The target is a chemotaxis phosphatase CheX-like protein from Actinomycetes.

Target sequence: MSEHLLEATTQDGACTLSAAELLPEESVRAVAEEIWLSFIGEEEFLIPLDGEAPANPFSAWVGIDGPWRGRVVITCDESVAQDLTRCLLGEETVGELSQDDVEDGFGELANVVGGGLKALLPEASRLTLPLVGANPPAHGEDMFVIQSIWRGQSVDIVISSVPLQY

Starting minibinder sequence: GLEDIARRAERYAREGEARGDEAAEPLALHLLEVQKRVAALPPGDRPEADRLRRLLDFHRKKAALLRRPEDRRRAETVIDELEREVDAN

A model of the two together, with the target as the first chain:
């Protein structure tokens, strides 16, 4: 159970709790489902099932910076990132979206998911700006994965602590 | 001008955060980034102008999630001002 300004918080703001202790799977799924309902579409469902690994993995991620320092990485196939971008930005263009369009749309998905997850934390935190690309940063050892399927394709949310610098 | 828009966006974020509105910081953070891109928008760059318009439309969806009607209206005013700046380019 969290306390107001927990004793686990040090002067530099470090937190010793794991990512999964701070952001339980059920809570993360609820946030993601609300984001899909609000921004992807009323009939666009995230199904809590394991999907096949994406052929061309593509990621969007944000940092959470506070007493707990963490990272939220959304990974799916590049084609799925384009479909998500079309839903978020209302883009009806036939064919491939530009890289800039996908960075804007897929990045915004990471932003709103990160914001929802940040809101679950017991202490105030700040989001970083989203980044998008094929090579997300390495996960912390306490990482855990929320596996889902959207439109028959995998969408994974990976949450981990950011390691302290030596 | 655009500097005034940026100051208002930041003030609105601080006020929303102080009231515990979890939507305020994500909206303000990215709206300030959009403002910077509008300020840097070259004349005649229609692909970037189109991207900025689409982002501003998405920001309207985020603004609709703010809890207080006054906060929603203030955010919409900032978004409308930014859209006018894009359209004037």
């Amino acid at each position: 159970m969290s306390e107001h300004l927990l004793e686990a918080t040090t002067q530099d703001g470090a937190c010793t709790l794991s990512a999964a202790e701070l952001l339980p799977e059920e809570s993360v799924r609820a946030v993601a489902e609300e984001i899909w309902l609000s921004f992807i579409g009323e009939e666009e469902f995230l199904i809590p099932l394991d999907g096949e690994a994406p052929a061309n993995p593509f990621s969007a991620w944000v940092g959470i910076d506070g007493p707990w320092r963490g990272r939220v990485v959304i990974t799916c196939d590049e084609s799925v990132a384009q479909d998500l971008t079309r839903c978020l930005l209302g883009e009806e263009t036939v064919g491939e979206l530009s890289q800039d369009d996908v960075e804007d749309g897929f990045g915004e998905l990471a932003n709103v998911v990160g914001g929802g997850l940040k809101a679950l934390l017991p202490e105030a935190s700040r989001l970083t700006l989203p980044l998008v690309g094929a090579n997300p940063p390495a996960h912390g050892e306490d990482m855990f994965v929320i596996q889902s399927i959207w439109r028959g394709q995998s969408v994974d949310i990976v949450i981990s602590s950011v390691p302290l610098q030596y | 001008g655009l500097e005034d828009i940026a100051r208002r966006a930041e003030r609105y974020a601080r006020e929303g955060e102080a009231r515990g509105d979890e939507a305020a910081e994500p909206l303000a953070l990215h709206l300030l980034e959009v403002q910077k891109r509008v300020a840097a928008l070259p004349p005649g760059d229609r692909p970037e102008a189109d991207r900025l318009r689409r982002l501003l439309d998405f920001h309207r969806k985020k603004a609709a999630l703010l809890r207080r009607p006054e906060d929603r209206r203030r955010a919409e005013t900032v978004i409308d001002e930014l859209e006018r700046e894009v359209d004037a380019n």

All structures and binding outcomes here are computed predictions, not measurements.

## Variant 1: His30 to Arg

With His30 to Arg, in the binder's second helix, the predicted grip on the target is far tighter than that of the starting design. Histidine hydrogen bonds to target Glu108, whereas arginine forms a salt bridge with it and still touches target Asn111 and Pro130. The charge pair probably outweighs the loss of binder Glu17's bridge to target Lys118 and binder Leu29's contact with target Leu127. This variant becomes the incumbent, the best design so far and the base for further substitutions.

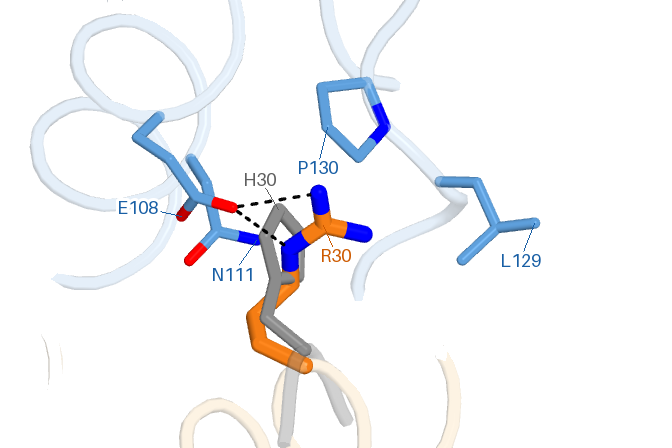
His30 to Arg, with the old side chain gray, the new one orange, and target Glu108, Asn111, Leu129 and Pro130 blue. Throughout, dashed lines are the polar contacts of just the one model drawn; the description keeps to bonds found in a majority of the models.

## Variant 2: Glu33 to Gly

Carrying Glu33 to Gly in helix 2, the modelled complex appears much less stable than the incumbent. Glutamate rests against target Leu129. Glycine gives up that contact, and binder Phe58 also loses touch with target Val112. Glycine's flexibility may weaken the helix as well.

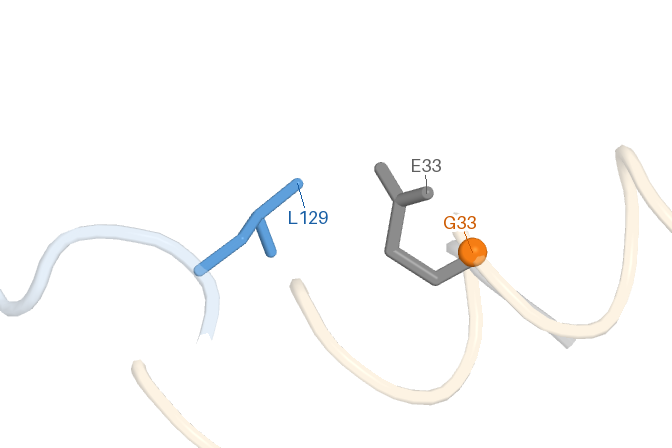
Glu33 to Gly, with target Leu129.

## Variant 3: Phe58 to Asn

For Phe58 to Asn, in helix 3, predicted binding is far weaker than the incumbent's. The phenyl ring lies among target Phe39, Leu88, Leu89, Glu108 and Val112, a mostly hydrophobic patch. A small polar amide probably suits that patch poorly, and the variant cannot be placed reliably on the target.

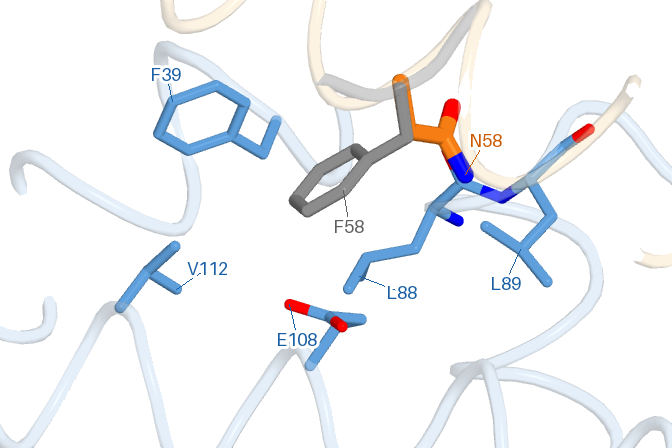
Phe58 to Asn, overlaid on the incumbent's pose, with target Phe39, Leu88, Leu89, Glu108 and Val112.

## Variant 4: Leu55 to Ala

What Leu55 to Ala does to predicted binding is reduce it sharply. This helix 3 leucine leans against target Asp104 and Glu108, a reminder that charged residues also offer surface for packing. With alanine, no dependable binding arrangement emerges, perhaps because a methyl group cannot fill the space.

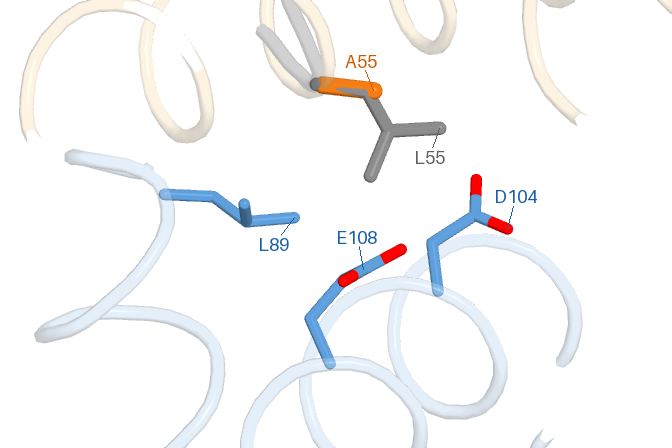
Leu55 to Ala, overlaid on the incumbent's pose, with target Leu89, Asp104 and Glu108.

## Variant 5: Arg51 to His

The computed effect of Arg51 to His, in helix 3, is reduced target engagement relative to the incumbent. Arginine lies against target Asp100 and Asp101, forming a salt bridge with Asp100. In the variant, the binder sits differently and histidine meets target Leu129 and Pro130. Shorter and mostly neutral, histidine probably cannot hold the acidic site.

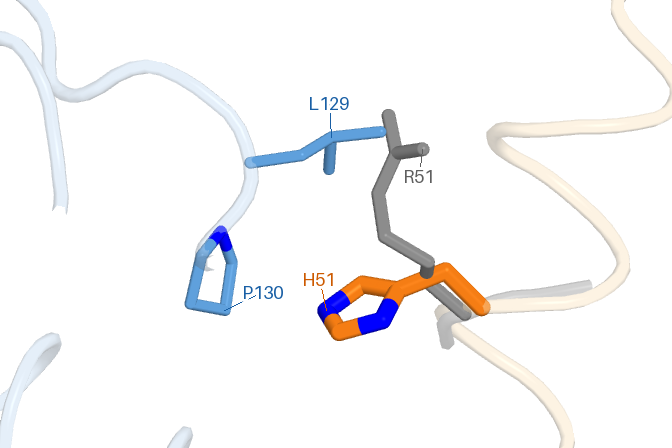
Arg51 to His, with the incumbent overlaid on the new pose beside target Leu129 and Pro130.

## Variant 6: Arg30 to Val

The Arg30 to Val variant's predicted grip is far looser than the incumbent's. Valine still touches target Glu108 but cannot pair with its charge, and it no longer reaches target Asn111 or Pro130. Binder Phe58 also loses target Val112. Together with the histidine comparison, this suggests that the position rewards both length and positive charge.

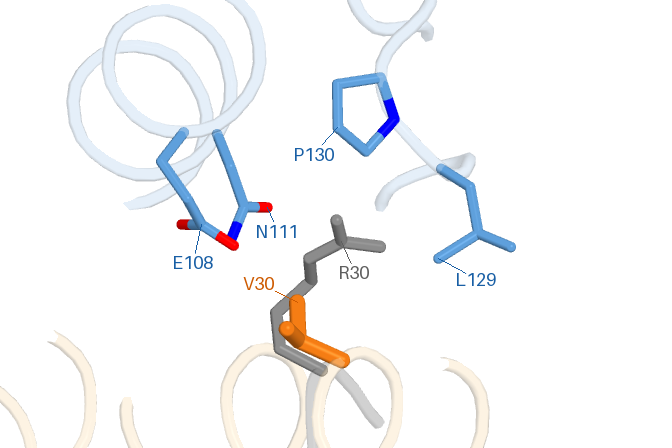
Arg30 to Val, with target Glu108, Asn111, Leu129 and Pro130.

## Variant 7: Leu55 to Glu

With Leu55 to Glu, the computed complex appears far less stable than the incumbent. Leucine's neighbours are target Asp104 and Glu108, so a carboxylate here would plausibly be repelled, though the variant's placement is too uncertain to show this. Alanine and glutamate together point to a need for nonpolar bulk.

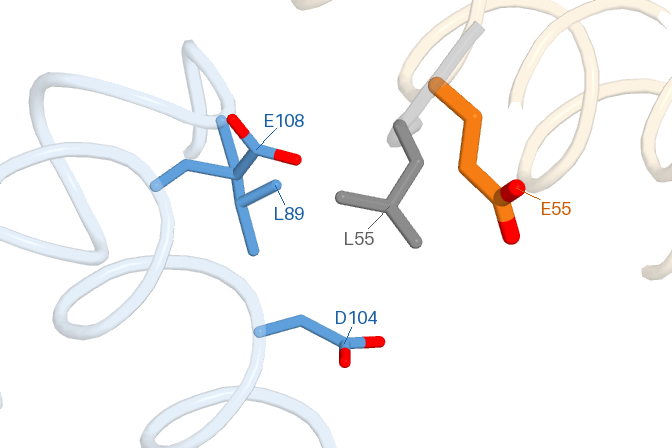
Leu55 to Glu, with target Leu89, Asp104 and Glu108.

## Variant 8: Arg37 to Asp

For Arg37 to Asp, in helix 2, binding is expected to be much weaker than the incumbent's. Arginine forms a salt bridge with target Asp104, while the variant has no well-defined position on the target. Reversing the charge likely turns attraction into repulsion.

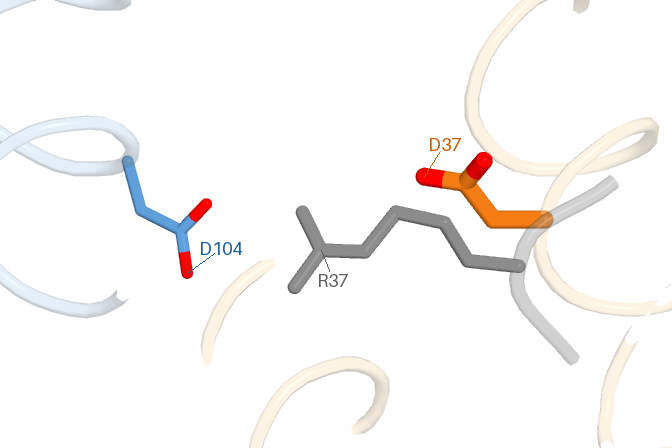
Arg37 to Asp, with target Asp104.

## Variant 9: Arg54 to Val

Arg54 to Val, in helix 3, greatly reduces predicted binding. Arginine lies along target Glu91 and forms salt bridges with both it and target Asp101. Valine has neither the charge nor the reach for this, which may be why no convincing bound arrangement appears.

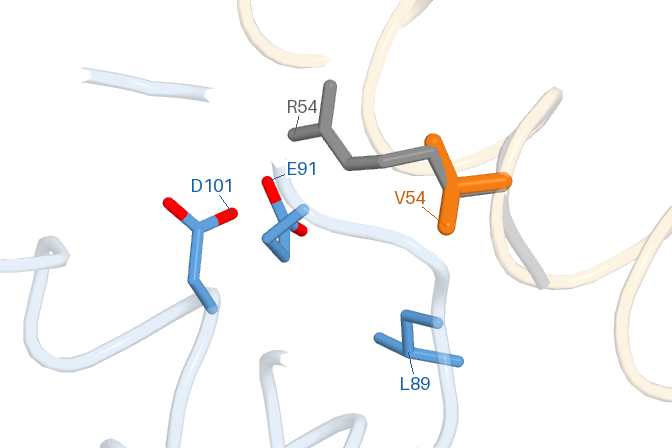
Arg54 to Val, overlaid on the incumbent's pose, with target Leu89, Glu91 and Asp101.

## Variant 10: Arg54 to Tyr

The effect of Arg54 to Tyr is a large drop in modelled target engagement. The binder's placement is again uncertain, so no new contacts can be trusted. Tyrosine is large and can donate a hydrogen bond, which suggests that size and polarity cannot replace a positive charge beside target Glu91 and Asp101.

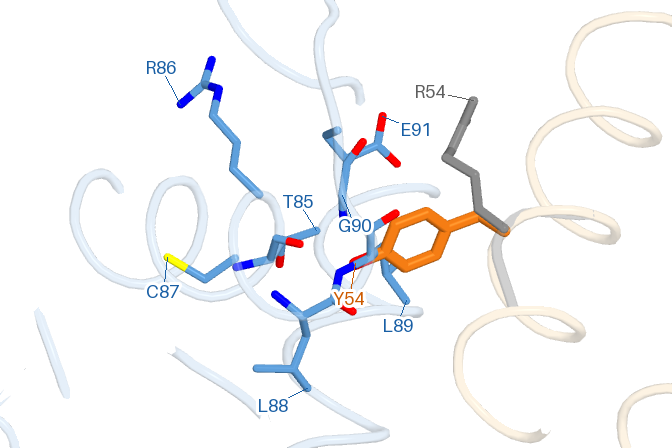
Arg54 to Tyr, overlaid on the incumbent's pose, with target residues Thr85 through Glu91.

## Variant 11: Lys62 to Arg

The Lys62 to Arg variant's predicted grip is much tighter than the incumbent's. At this helix 3 position, both side chains touch target Phe39 and Val112 and form a salt bridge with target Glu108. Arginine adds a hydrogen bond to target Asn111, and binder Lys61 comes into contact with target Phe39. The broad guanidinium group can engage neighbouring partners at once, a likely source of the gain. This variant, with Arg30 and Arg62, becomes the incumbent.

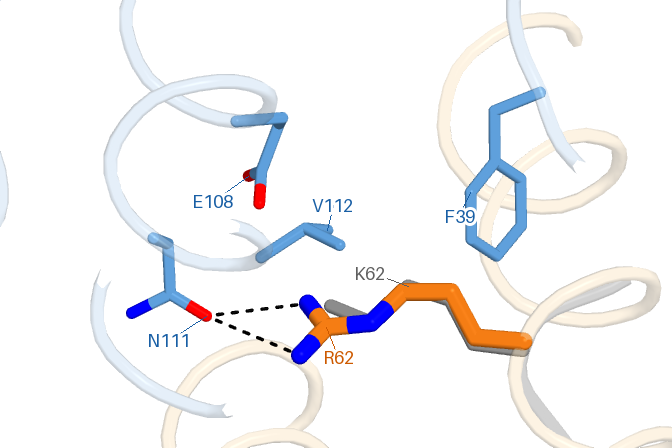
Lys62 to Arg, with target Phe39, Glu108, Asn111 and Val112.

## Variant 12: Phe58 to Val

Carrying Phe58 to Val, the modelled complex appears far less stable than the incumbent. Valine retains target Phe39, Leu88 and Leu89 but loses Glu108 and Val112. Nearby, binder Arg54 loses its packing against target Glu91 and its bridge to Asp101, and binder Leu55 parts from target Asp104. A new hydrogen bond from binder His59 to target Glu108 does not compensate. The site seems to need the ring's size as well as its hydrophobicity.

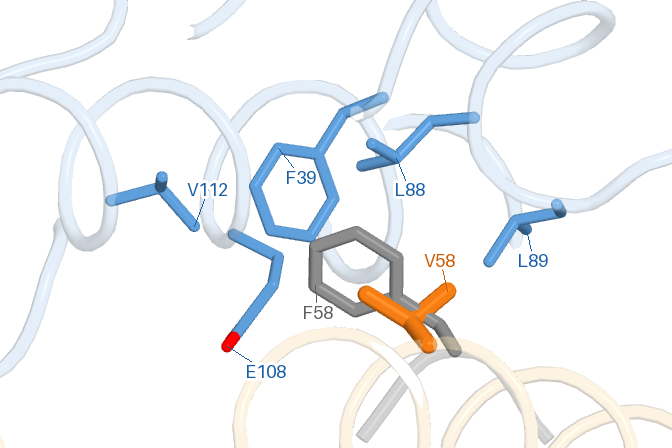
Phe58 to Val, with target Phe39, Leu88, Leu89, Glu108 and Val112.

## Variant 13: Arg62 to Ile

For Arg62 to Ile, computed binding is far weaker than the incumbent's. Isoleucine preserves the nonpolar contacts with target Phe39 and Val112 but loses the bridge to Glu108 and the hydrogen bond to Asn111, so arginine's charged tip appears to matter. Binder Glu22 also loses its bridge to target Lys118. New contacts, from binder Glu25 to target Arg126 and from binder Arg30 and His59 to target Glu108, do not make up the difference.

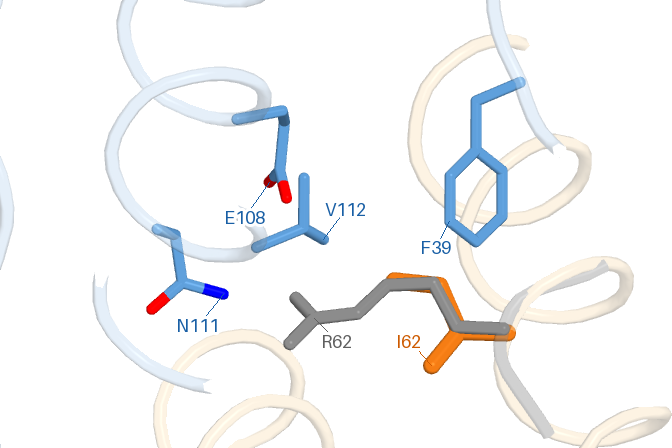
Arg62 to Ile, with target Phe39, Glu108, Asn111 and Val112.

## Variant 14: Arg51 to Asn

What Arg51 to Asn does to predicted binding is cut it severely. A short, neutral amide cannot reproduce arginine's salt bridge with target Asp100, and the variant finds no reliable seat on the target. As with histidine, the likely problem is the loss of a long cationic side chain.

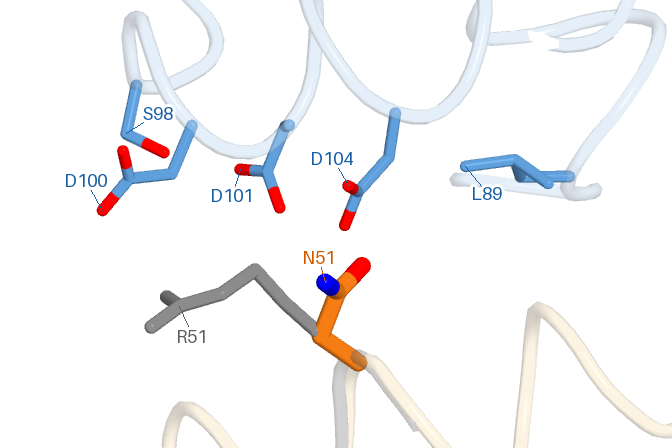
Arg51 to Asn, overlaid on the incumbent's pose, with target Leu89, Ser98, Asp100, Asp101 and Asp104.

## Variant 15: Pro26 to Asn

The predicted effect of Pro26 to Asn, in helix 2, is improved target engagement. Proline touches target Lys118, whereas asparagine hydrogen bonds to target Asn111, and binder Glu22 gains contact with target Gly115. In exchange, binder Glu25 loses its bridge to target Arg126, and binder Phe58 and Lys61 lose target Val112 and Phe39, respectively. The new hydrogen bond or a less constrained backbone may help, but the contacts alone do not explain the net gain. This variant becomes the incumbent.

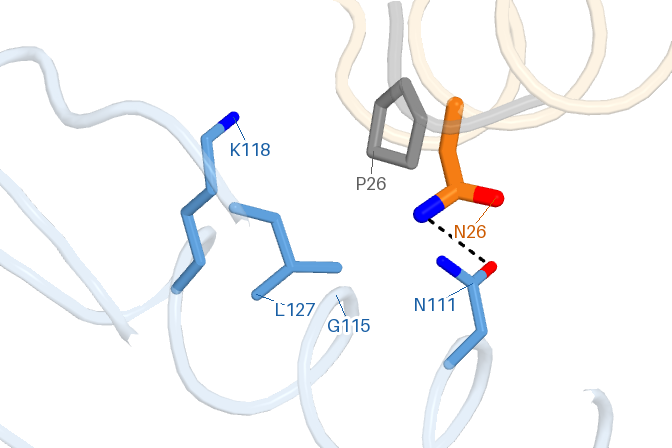
Pro26 to Asn, with target Asn111, Gly115, Lys118 and Leu127.

## Variant 16: Glu22 to Asp

With Glu22 to Asp, in helix 2, the predicted grip is about as tight as the incumbent's. The shorter acid keeps the salt bridge to target Lys118 and the contact with Ala119 but no longer touches Gly115, which suggests that this last contact contributes little. The incumbent stays, with Glu22.

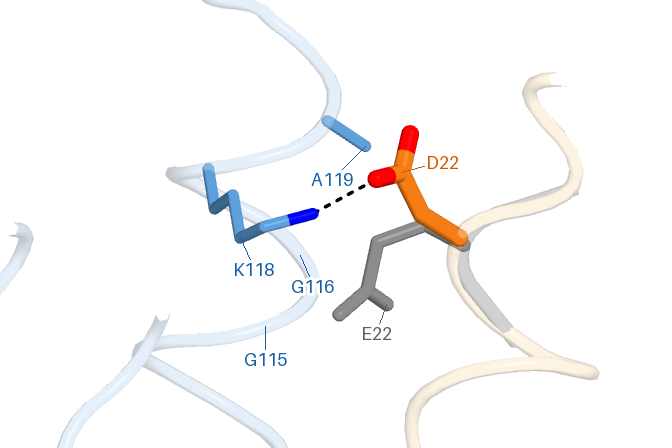
Glu22 to Asp, with target Gly115, Gly116, Lys118 and Ala119.

## The final design

The best design overall carries His30 to Arg, Lys62 to Arg and Pro26 to Asn. It is predicted to bind far better than the starting design, and its interface is modelled with confidence.

Final sequence: GLEDIARRAERYAREGEARGDEAAENLALRLLEVQKRVAALPPGDRPEADRLRRLLDFHRKRAALLRRPEDRRRAETVIDELEREVDAN

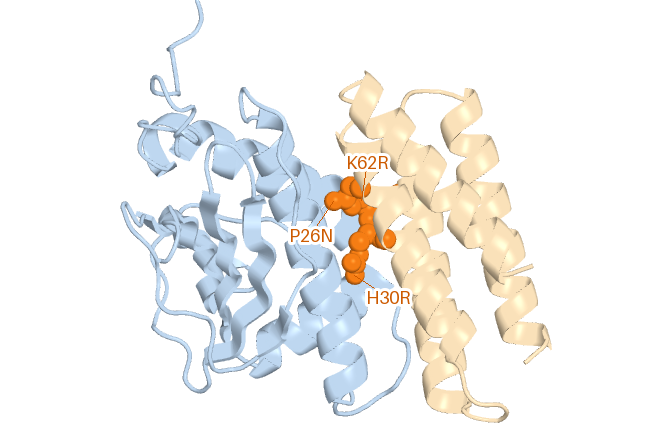
The whole final complex, with the target pale blue, the binder pale orange and the side chains that differ from the start as orange spheres.

## What this target wants from a binder

The predictions favor long, positive side chains facing the target's acids: binder Arg30 at target Glu108, Arg37 at Asp104, Arg51 at Asp100, and Arg54 at Glu91 and Asp101. They also favor arginine over lysine or isoleucine at binder position 62, although in the final model it retains only its contacts with target Phe39 and Val112.

Among these charges, the predictions favor nonpolar bulk at binder Leu55 and a large aromatic ring at binder Phe58, set against target Phe39, Leu88 and Leu89. On helix 2, they prefer Asn26, which hydrogen bonds to target Asn111, over proline, and Glu33, which touches target Leu129, over glycine. Either acid serves at binder position 22, opposite target Lys118.

The binder changes they disfavor are neutralizing or reversing the interface arginines, shrinking Leu55 or Phe58, placing an acid at position 55, and removing the side chain at position 33.